The target was a PaaI family thioesterase from Alphaproteobacteria.

Target sequence: MNNSSQSAPPKIDVGKFLPIAIRENLGGAALSVDGDVAMLRYMPGEHLLNPVGIVFGGHIAGMIDDAAALITWFAGGKRPFATAQLSVNFLRAVKPGEALIAAAQLVGAGNRQAFVEVKLTREADGKPVATGSLVQTFTGDIRGDRTGEA

Starting minibinder sequence: MKERRRFRTEEELFEYLRKNYPNLDFEAAPSDKEDDPARFAARDPKNPKSYVLFKLFRDADGNYVLDIQLLQ

Co-folded model of the target and the binder:
Amino acid sequence: MNNSSQSAPPKIDVGKFLPIAIRENLGGAALSVDGDVAMLRYMPGEHLLNPVGIVFGGHIAGMIDDAAALITWFAGGKRPFATAQLSVNFLRAVKPGEALIAAAQLVGAGNRQAFVEVKLTREADGKPVATGSLVQTFTGDIRGDRTGEA
Amino acid sequence: MKERRRFRTEEELFEYLRKNYPNLDFEAAPSDKEDDPARFAARDPKNPKSYVLFKLFRDADGNYVLDIQLLQ
């Protein structure tokens, strides 16, 4: 699982390290992972549109969750985790063909949880289109502990 | 802020990137298409809350063209 130390540039092609069909379906590609920040780009296709022709908010939330997963994996110690909480503010509608830049920052991590903030901006003009806040729980599997330990 | 730089050789491009973005871990082939360039990103080393998006392509004369866009 963890053989990324042998990779030449681009070292942070998440597709090489994770089976990310969801990222590809979102039109996504990693741009960098540097310390506690991951940067990604999403070019949403027509299959992501709602009936009025803008990108469906659930897919925007999916981009945010995907970007957070990248930074938590690399900066959180490459431990399995699951998203426990995702909160999204939708600031601007996204039209087809409008590429988006995600900056996902690991704000803190402990033995049991990671906290991530994500800003999603429109590449063309740099205006924010959404923000996200996430709590992720580190586990040995995806089921997670529903009761949690305090 | 956006800026464009041109380099005659790959060595000149990498020297610029190593000097100005020393933590950038980058290797990508430039595109021959300006409308579909190679893309990568880094933190601004002078302001760690800022990010820089790079777009790289080769022009018709074979120069390496690097677009640099500061993201806040």

All structures and changes in binding described here were computed, not measured.

## Step 1: A41H and Q72D

Binder A41, on strand 2, packed against target L31 and M39, and its backbone hydrogen-bonded to target S32. The backbone of the binder's terminal Q72 bonded to target K119. With both swaps, the binder was predicted to hold the target more loosely than the starting design did. No reliable pose emerged. Histidine may have crowded the strand contact, although Q72D could also have contributed.

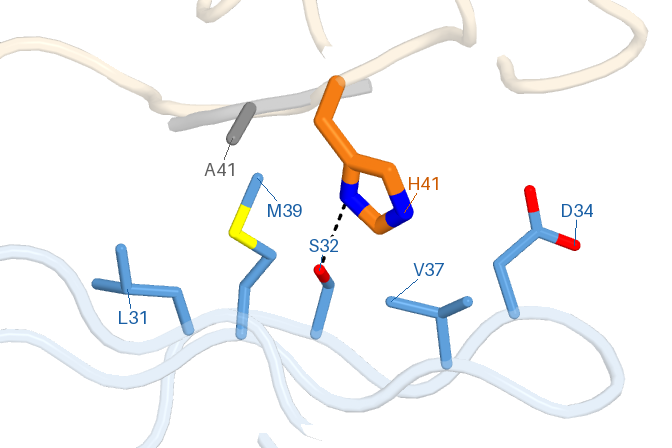
A41H near target L31, S32 and M39, with the old side chain gray, the new one orange and target residues blue. In every panel, a dashed line is a polar contact in that particular model; the text goes by what most predictions agree on, which may be fewer bonds.

## Step 2: D25V and E27Y

Binder loop residue D25 formed a salt bridge with target K11, while E27 grazed target A8 and P9. The modelled variant appeared to be a weaker binder, and its placement was uncertain. Valine could not keep the salt bridge, but that loss was not separable from the effect of the tyrosine.

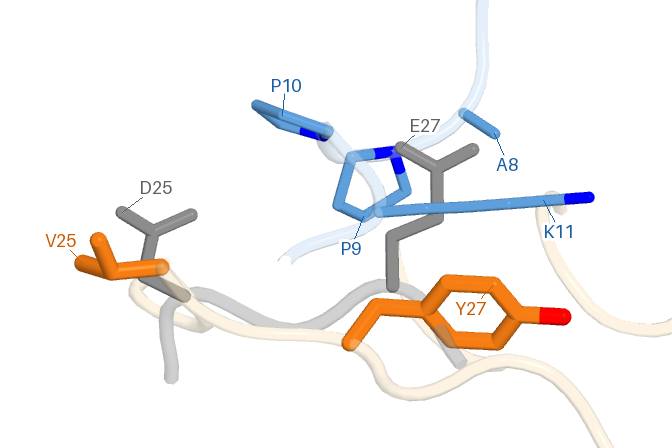
D25V and E27Y beside target A8, P9, P10 and K11.

## Step 3: E27I and L53R

Binder E27 lay at the fringe of the interface, whereas L53, on strand 3, packed against target I101 and E123. The swaps reduced predicted binding and left no dependable pose. Arginine probably made a poor neighbour for the nonpolar I101, even with an acidic residue nearby.

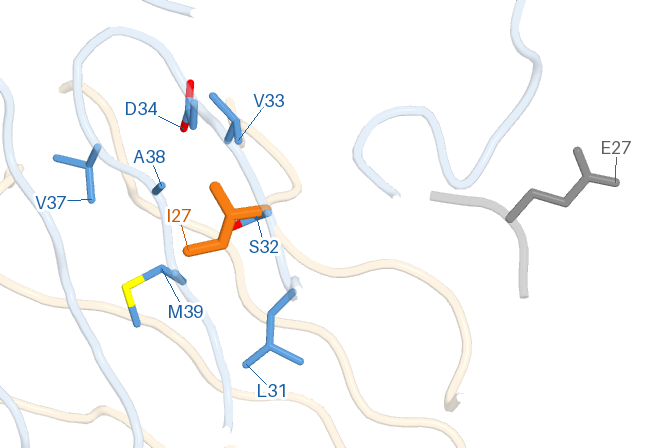
E27I near target L31 through M39, with the variant laid onto the earlier design's pose.

## Step 4: E27N and K55D

The peripheral binder E27 was swapped along with K55, a strand 3 residue salt-bridged to target E123. Together, the swaps pushed predicted binding downward. The complex could not be modelled with confidence, but putting an acid opposite E123 plausibly turned attraction into repulsion.

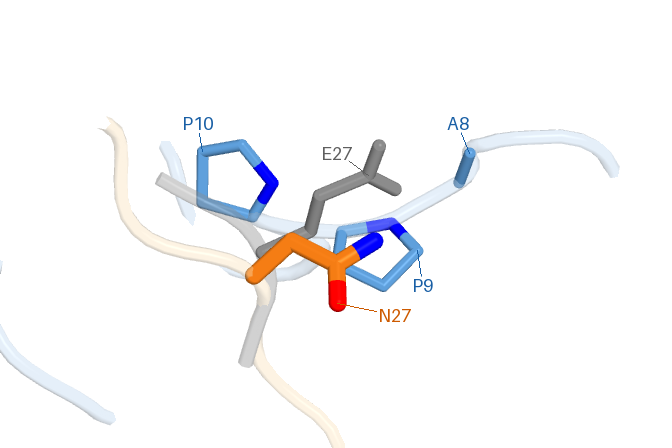
E27N near target A8, P9 and P10, with the variant laid onto the earlier design's pose.

## Step 5: E27V and R39Q

Binder E27 made only glancing contact. Binder R39, on strand 2, formed a salt bridge with target E123 and packed against target R41 despite their like charges. With these swaps, the modelled complex seemed more loosely bound and had no well-defined arrangement. Glutamine would have relieved the repulsion but given up the salt bridge, possibly a poor trade.

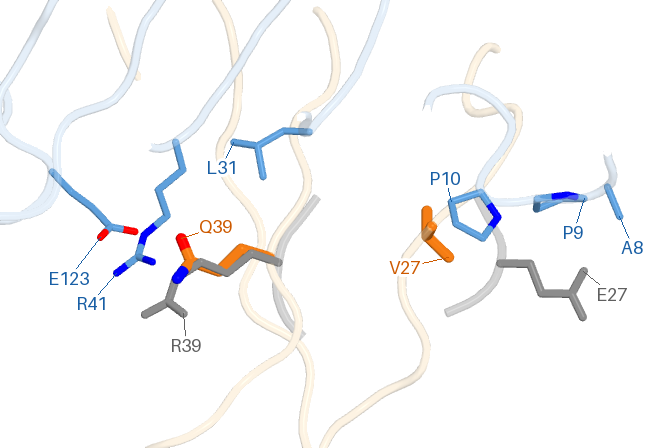
E27V and R39Q near target P9, L31, R41 and E123, with the variant laid onto the earlier design's pose.

## Step 6: D25E and R43L

Binder D25 paired with target K11. Binder R43, on strand 2, paired with target D36 and lay against target V37. The complex was expected to be less stable, and no trustworthy pose was found. D25E preserved its charge while R43L did not, making the loss of the D36 salt bridge a reasonable suspect.

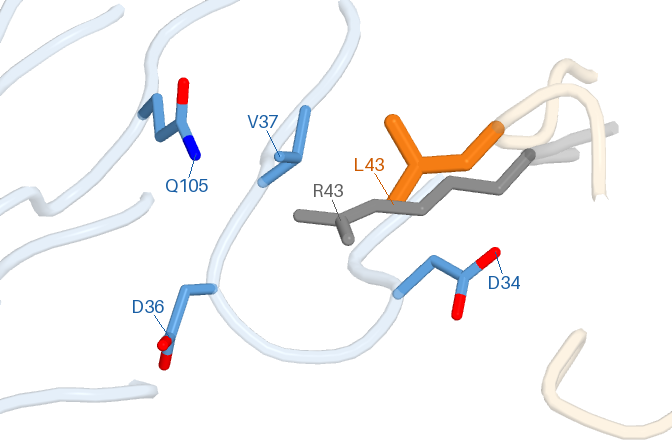
R43L near target D34, D36, V37 and Q105.

## Step 7: F40H and L71R

Binder F40, on strand 2, only brushed target L31, and L71, near the binder's end, packed against target I101. The variant was predicted to bind about as tightly as the starting design, which remained the best design so far.

H40 stayed marginal. In a shifted pose, R71 left I101, hydrogen-bonded to the backbone of target R122, E123 and A124, and rested on target G126. Binder D25 gained contact with target I12, but binder Y51 lost target A103, and binder L53 and K55 lost their packing and salt bridge with target E123. These gains and losses may have cancelled.

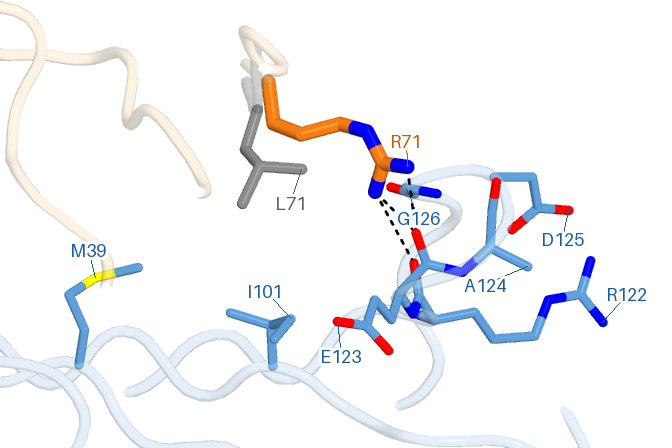
L71R near target I101 and the segment from R122 to G126.

## Step 8: R43K and Q69D

Binder R43 engaged target D36 and V37, and Q69, on strand 4, hydrogen-bonded to the backbone of target E123. The modelled variant was seemingly a weaker binder, without a reliable pose. Lysine retained the positive charge, though with less reach. Aspartate lacked glutamine's hydrogen-bond donor and would have brought negative charge near E123.

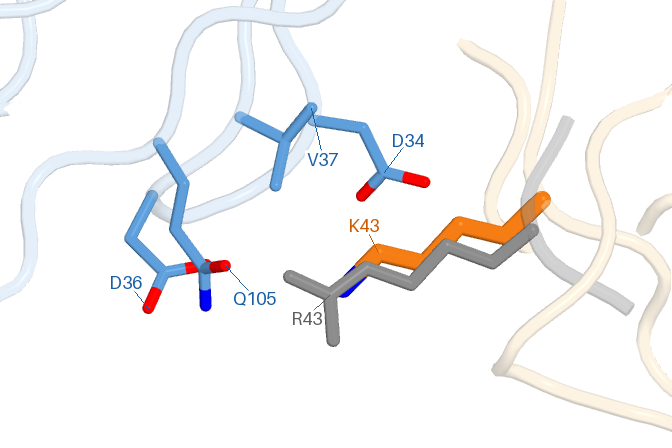
R43K near target D34, D36, V37 and Q105.

## Step 9: E27A and L53R

Binder E27 skimmed target A8 and P9, and binder L53 lay against target I101 and E123. The swaps lowered predicted binding, and the binder's position was again unresolved. L53R had now fared poorly with different partners, suggesting that the I101 surface preferred a nonpolar side chain.

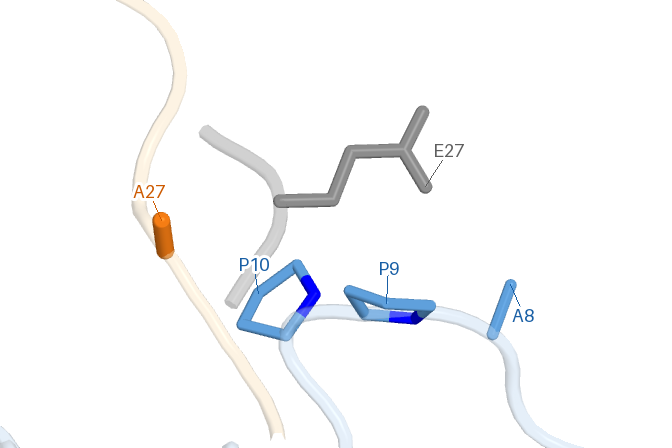
E27A near target A8, P9 and P10, with the variant laid onto the earlier design's pose.

## Step 10: A41I and Q69K

Binder A41 sat against target L31 and M39, while binder Q69 bonded to the target E123 backbone. Predicted binding moved downward, with no convincing pose. Isoleucine, like histidine, may have been too bulky for position 41, although the loss of glutamine at 69 offered another explanation.

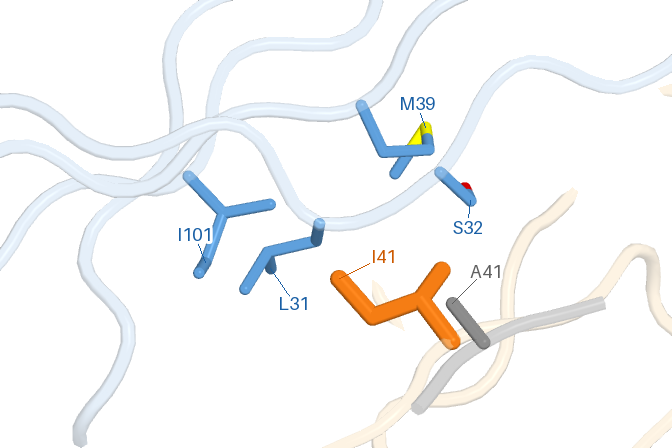
A41I near target L31, S32, M39 and I101.

## Step 11: F40L and Q69D

Binder F40 had little contact with target L31, whereas binder Q69 made a hydrogen bond to target E123. The modelled complex seemed more loosely bound, and its geometry was uncertain. The result echoed step 8 and pointed toward Q69D, though that swap was never tested alone.

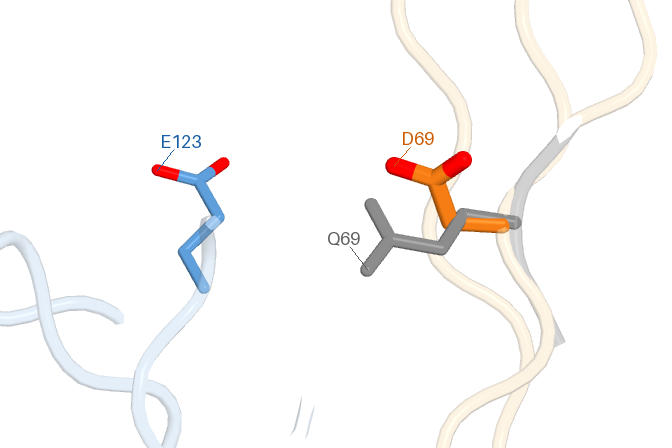
Q69D beside target E123.

## Step 12: A41G and Q72E

Binder A41 contacted target L31, S32 and M39, and binder Q72 bonded through its backbone to target K119. The complex was predicted to be far more stable than the starting one. The variant became the best design so far, and both swaps were carried forward.

G41 gave up its packing but kept the backbone bond to S32. E72 kept the K119 bond, added a backbone-to-backbone bond with target G126, and formed a salt bridge with target K127 while packing against it. The pose shifted, and the backbone of binder N23, L24 and D25 bonded to target G35, D34 and V33, respectively.

Glycine may have let the chains approach more closely, while glutamate secured the binder's end. Neither could be credited alone. Aspartate at 72 had brought no such gain in step 1, perhaps because it was shorter or was paired with A41H.

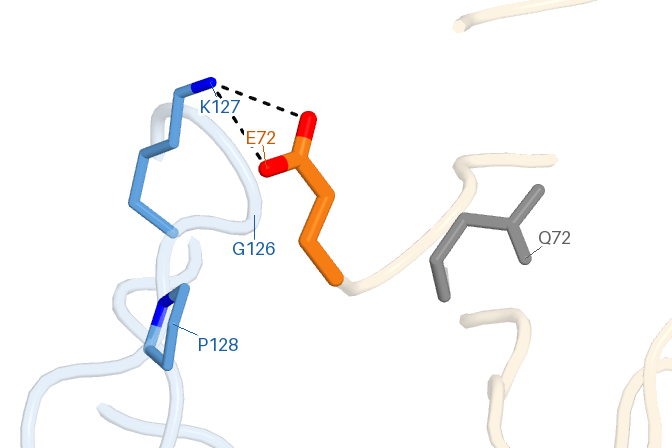
Q72E near target G126, K127 and P128.

## Step 13: R39Y and Q69S

Binder R39 now packed against target L31 and R41 and remained salt-bridged to target E123, whose backbone bonded to binder Q69. The variant was predicted to bind much more loosely than the best design so far.

Y39 kept the packing but offered E123 only a hydrogen bond, and S69 made no consistent contact. The pose shifted, and the binder's 23–25 loop lost its backbone bonds. Binder D25 instead bonded to target D34, and binder R43 gained packing on target V37. A weaker grip on E123 may have unsettled the wider interface.

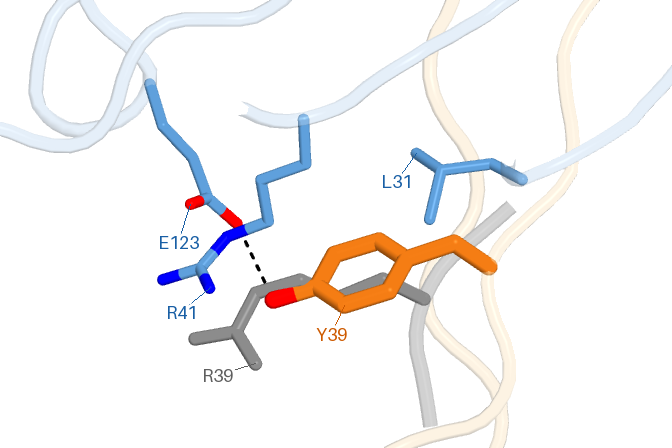
R39Y near target L31, R41 and E123.

## Step 14: F26H and R39D

Binder loop residue F26 packed against target P9, and binder R39 contacted target L31, R41 and E123. The modelled variant appeared to be a weaker binder.

H26 had no lasting contact. D39 formed a salt bridge with target R41 but no longer engaged E123. The pose moved, the 23–25 loop again lost its earlier bonds, and binder D25 bonded to the like-charged target D34. Binder K55 also came close to target R41. Pairing with R41 apparently did not repay these costs.

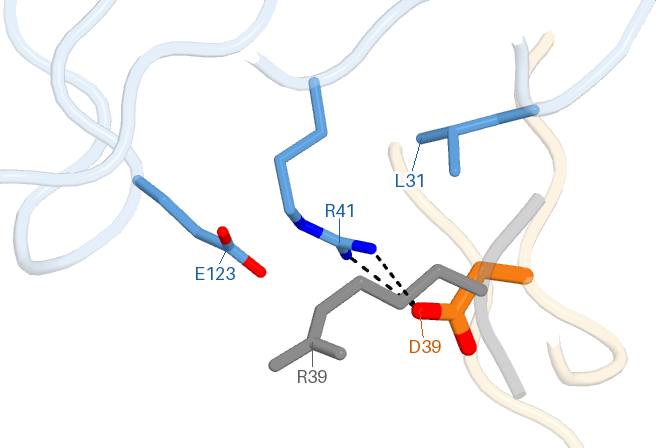
R39D near target L31, R41 and E123.

## Step 15: Y51Q and E72P

Binder Y51, on strand 3, covered target V37, M39, A103 and K119. Binder E72 engaged target K119, G126 and K127. The swaps sharply reduced predicted binding and yielded no credible pose. Glutamine lacked the ring that covered the largely nonpolar patch, and proline had neither a charge nor a backbone NH, so both may have contributed.

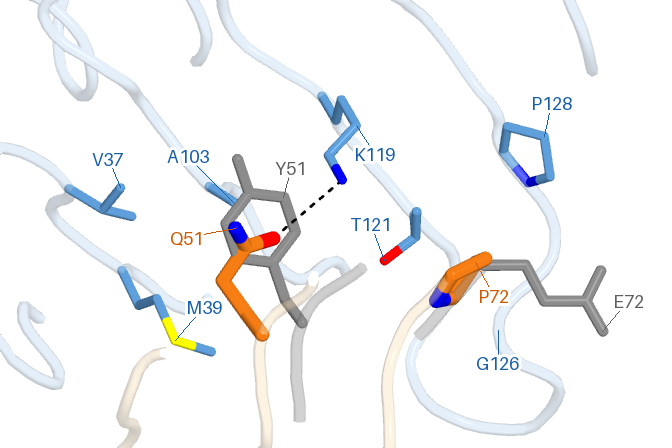
Y51Q and E72P near target V37, M39, A103, K119 and G126.

## Step 16: F54M

Binder F54, on strand 3, made no sustained contact with the target. The swap pushed predicted binding upward and was carried forward in the new best design so far. M54 also stayed clear of the target, and binder K49 lost a backbone bond to target K119. The contacts did not explain the gain, which may have arisen within the binder's own fold.

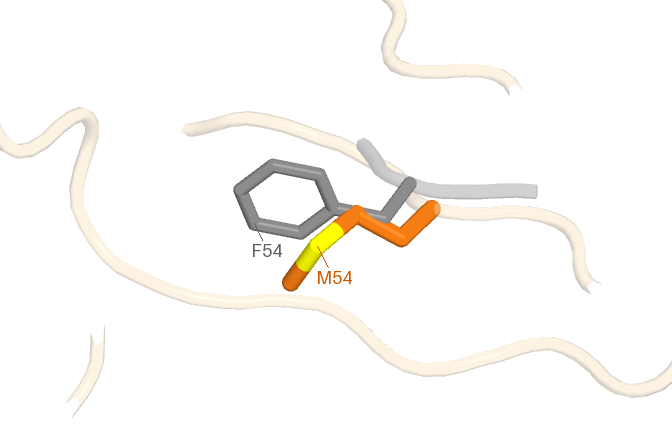
F54M, with no target residue close enough to be drawn.

## Step 17: N23S and D25L

Binder N23 and D25 made backbone-to-backbone bonds with target G35 and V33, respectively. The modelled complex seemed about as tightly bound as the best design so far, and the swaps were not kept. S23 traded the G35 bond for packing on target D34, while L25 preserved the V33 bond. In this pose, position 25 appeared to contribute mainly through its backbone.

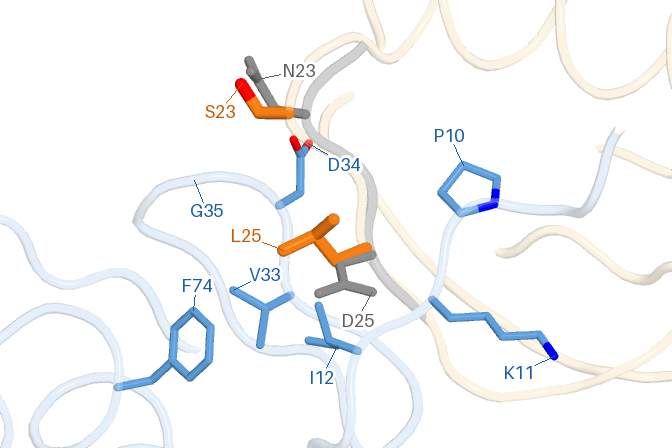
N23S and D25L near target K11, V33, D34 and G35.

## Step 18: E27N and F40L

Binder E27 lightly touched target P10, K11 and I12, and binder F40 grazed target L31 and S32. The complex was expected to be more stable, and both swaps were kept. N27 made no persistent contact and L40 remained marginal, so the contacts left the gain unexplained. Each swap had appeared earlier in a weaker variant, suggesting that the accompanying K55D and Q69D, or the earlier background, accounted for those results.

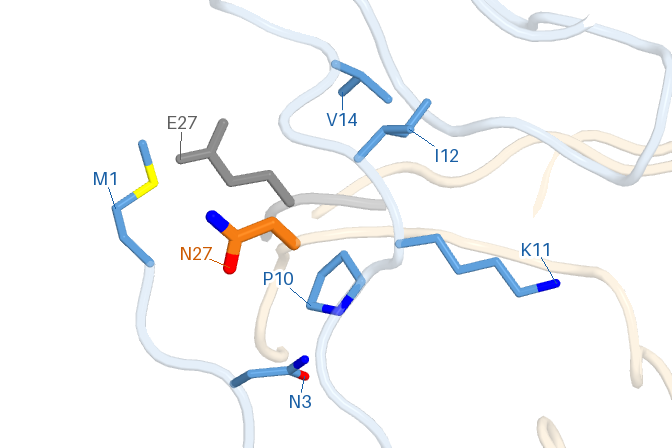
E27N near target P10, K11, I12 and V14.

## Final design and target preferences

The best design overall carried E27N, F40L, A41G, F54M and Q72E. It was predicted to bind far better than the starting design, with a confidently modelled interface.

Final sequence: MKERRRFRTEEELFEYLRKNYPNLDFNAAPSDKEDDPARLGARDPKNPKSYVLMKLFRDADGNYVLDIQLLE

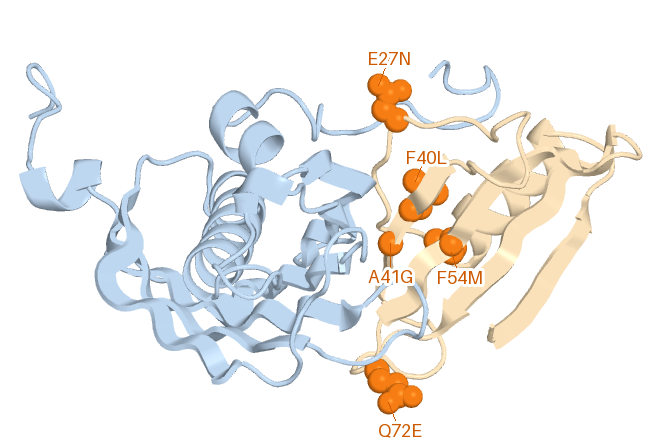
The final complex, with the target pale blue, the binder pale orange and side chains that differ from the start as orange spheres.

The predictions favored a binder that lay close along the target's L31–G35 segment, with glycine at binder position 41 and backbone bonds from the 23–25 loop. They favored binder Y51 over target V37, M39 and A103, with a hydrogen bond to target Q105, and nonpolar binder L53 against target I101. Binder L71 shared that surface, although a variant with arginine there was tolerated.

Around target E123, the preferred binder residues were positively charged R39 and K55 and the hydrogen-bond donor Q69. Binder R43 complemented target D36, and acidic binder E72 complemented target K127. Binder positions 27, 40 and 54 affected the predictions with little or no direct contact.

Because most swaps came in pairs, these preferences remained inferences. The predictions argued against bulk at binder position 41, arginine at 53, acids facing target E123, proline at 72, and replacement of binder R39, R43, Y51 or Q69.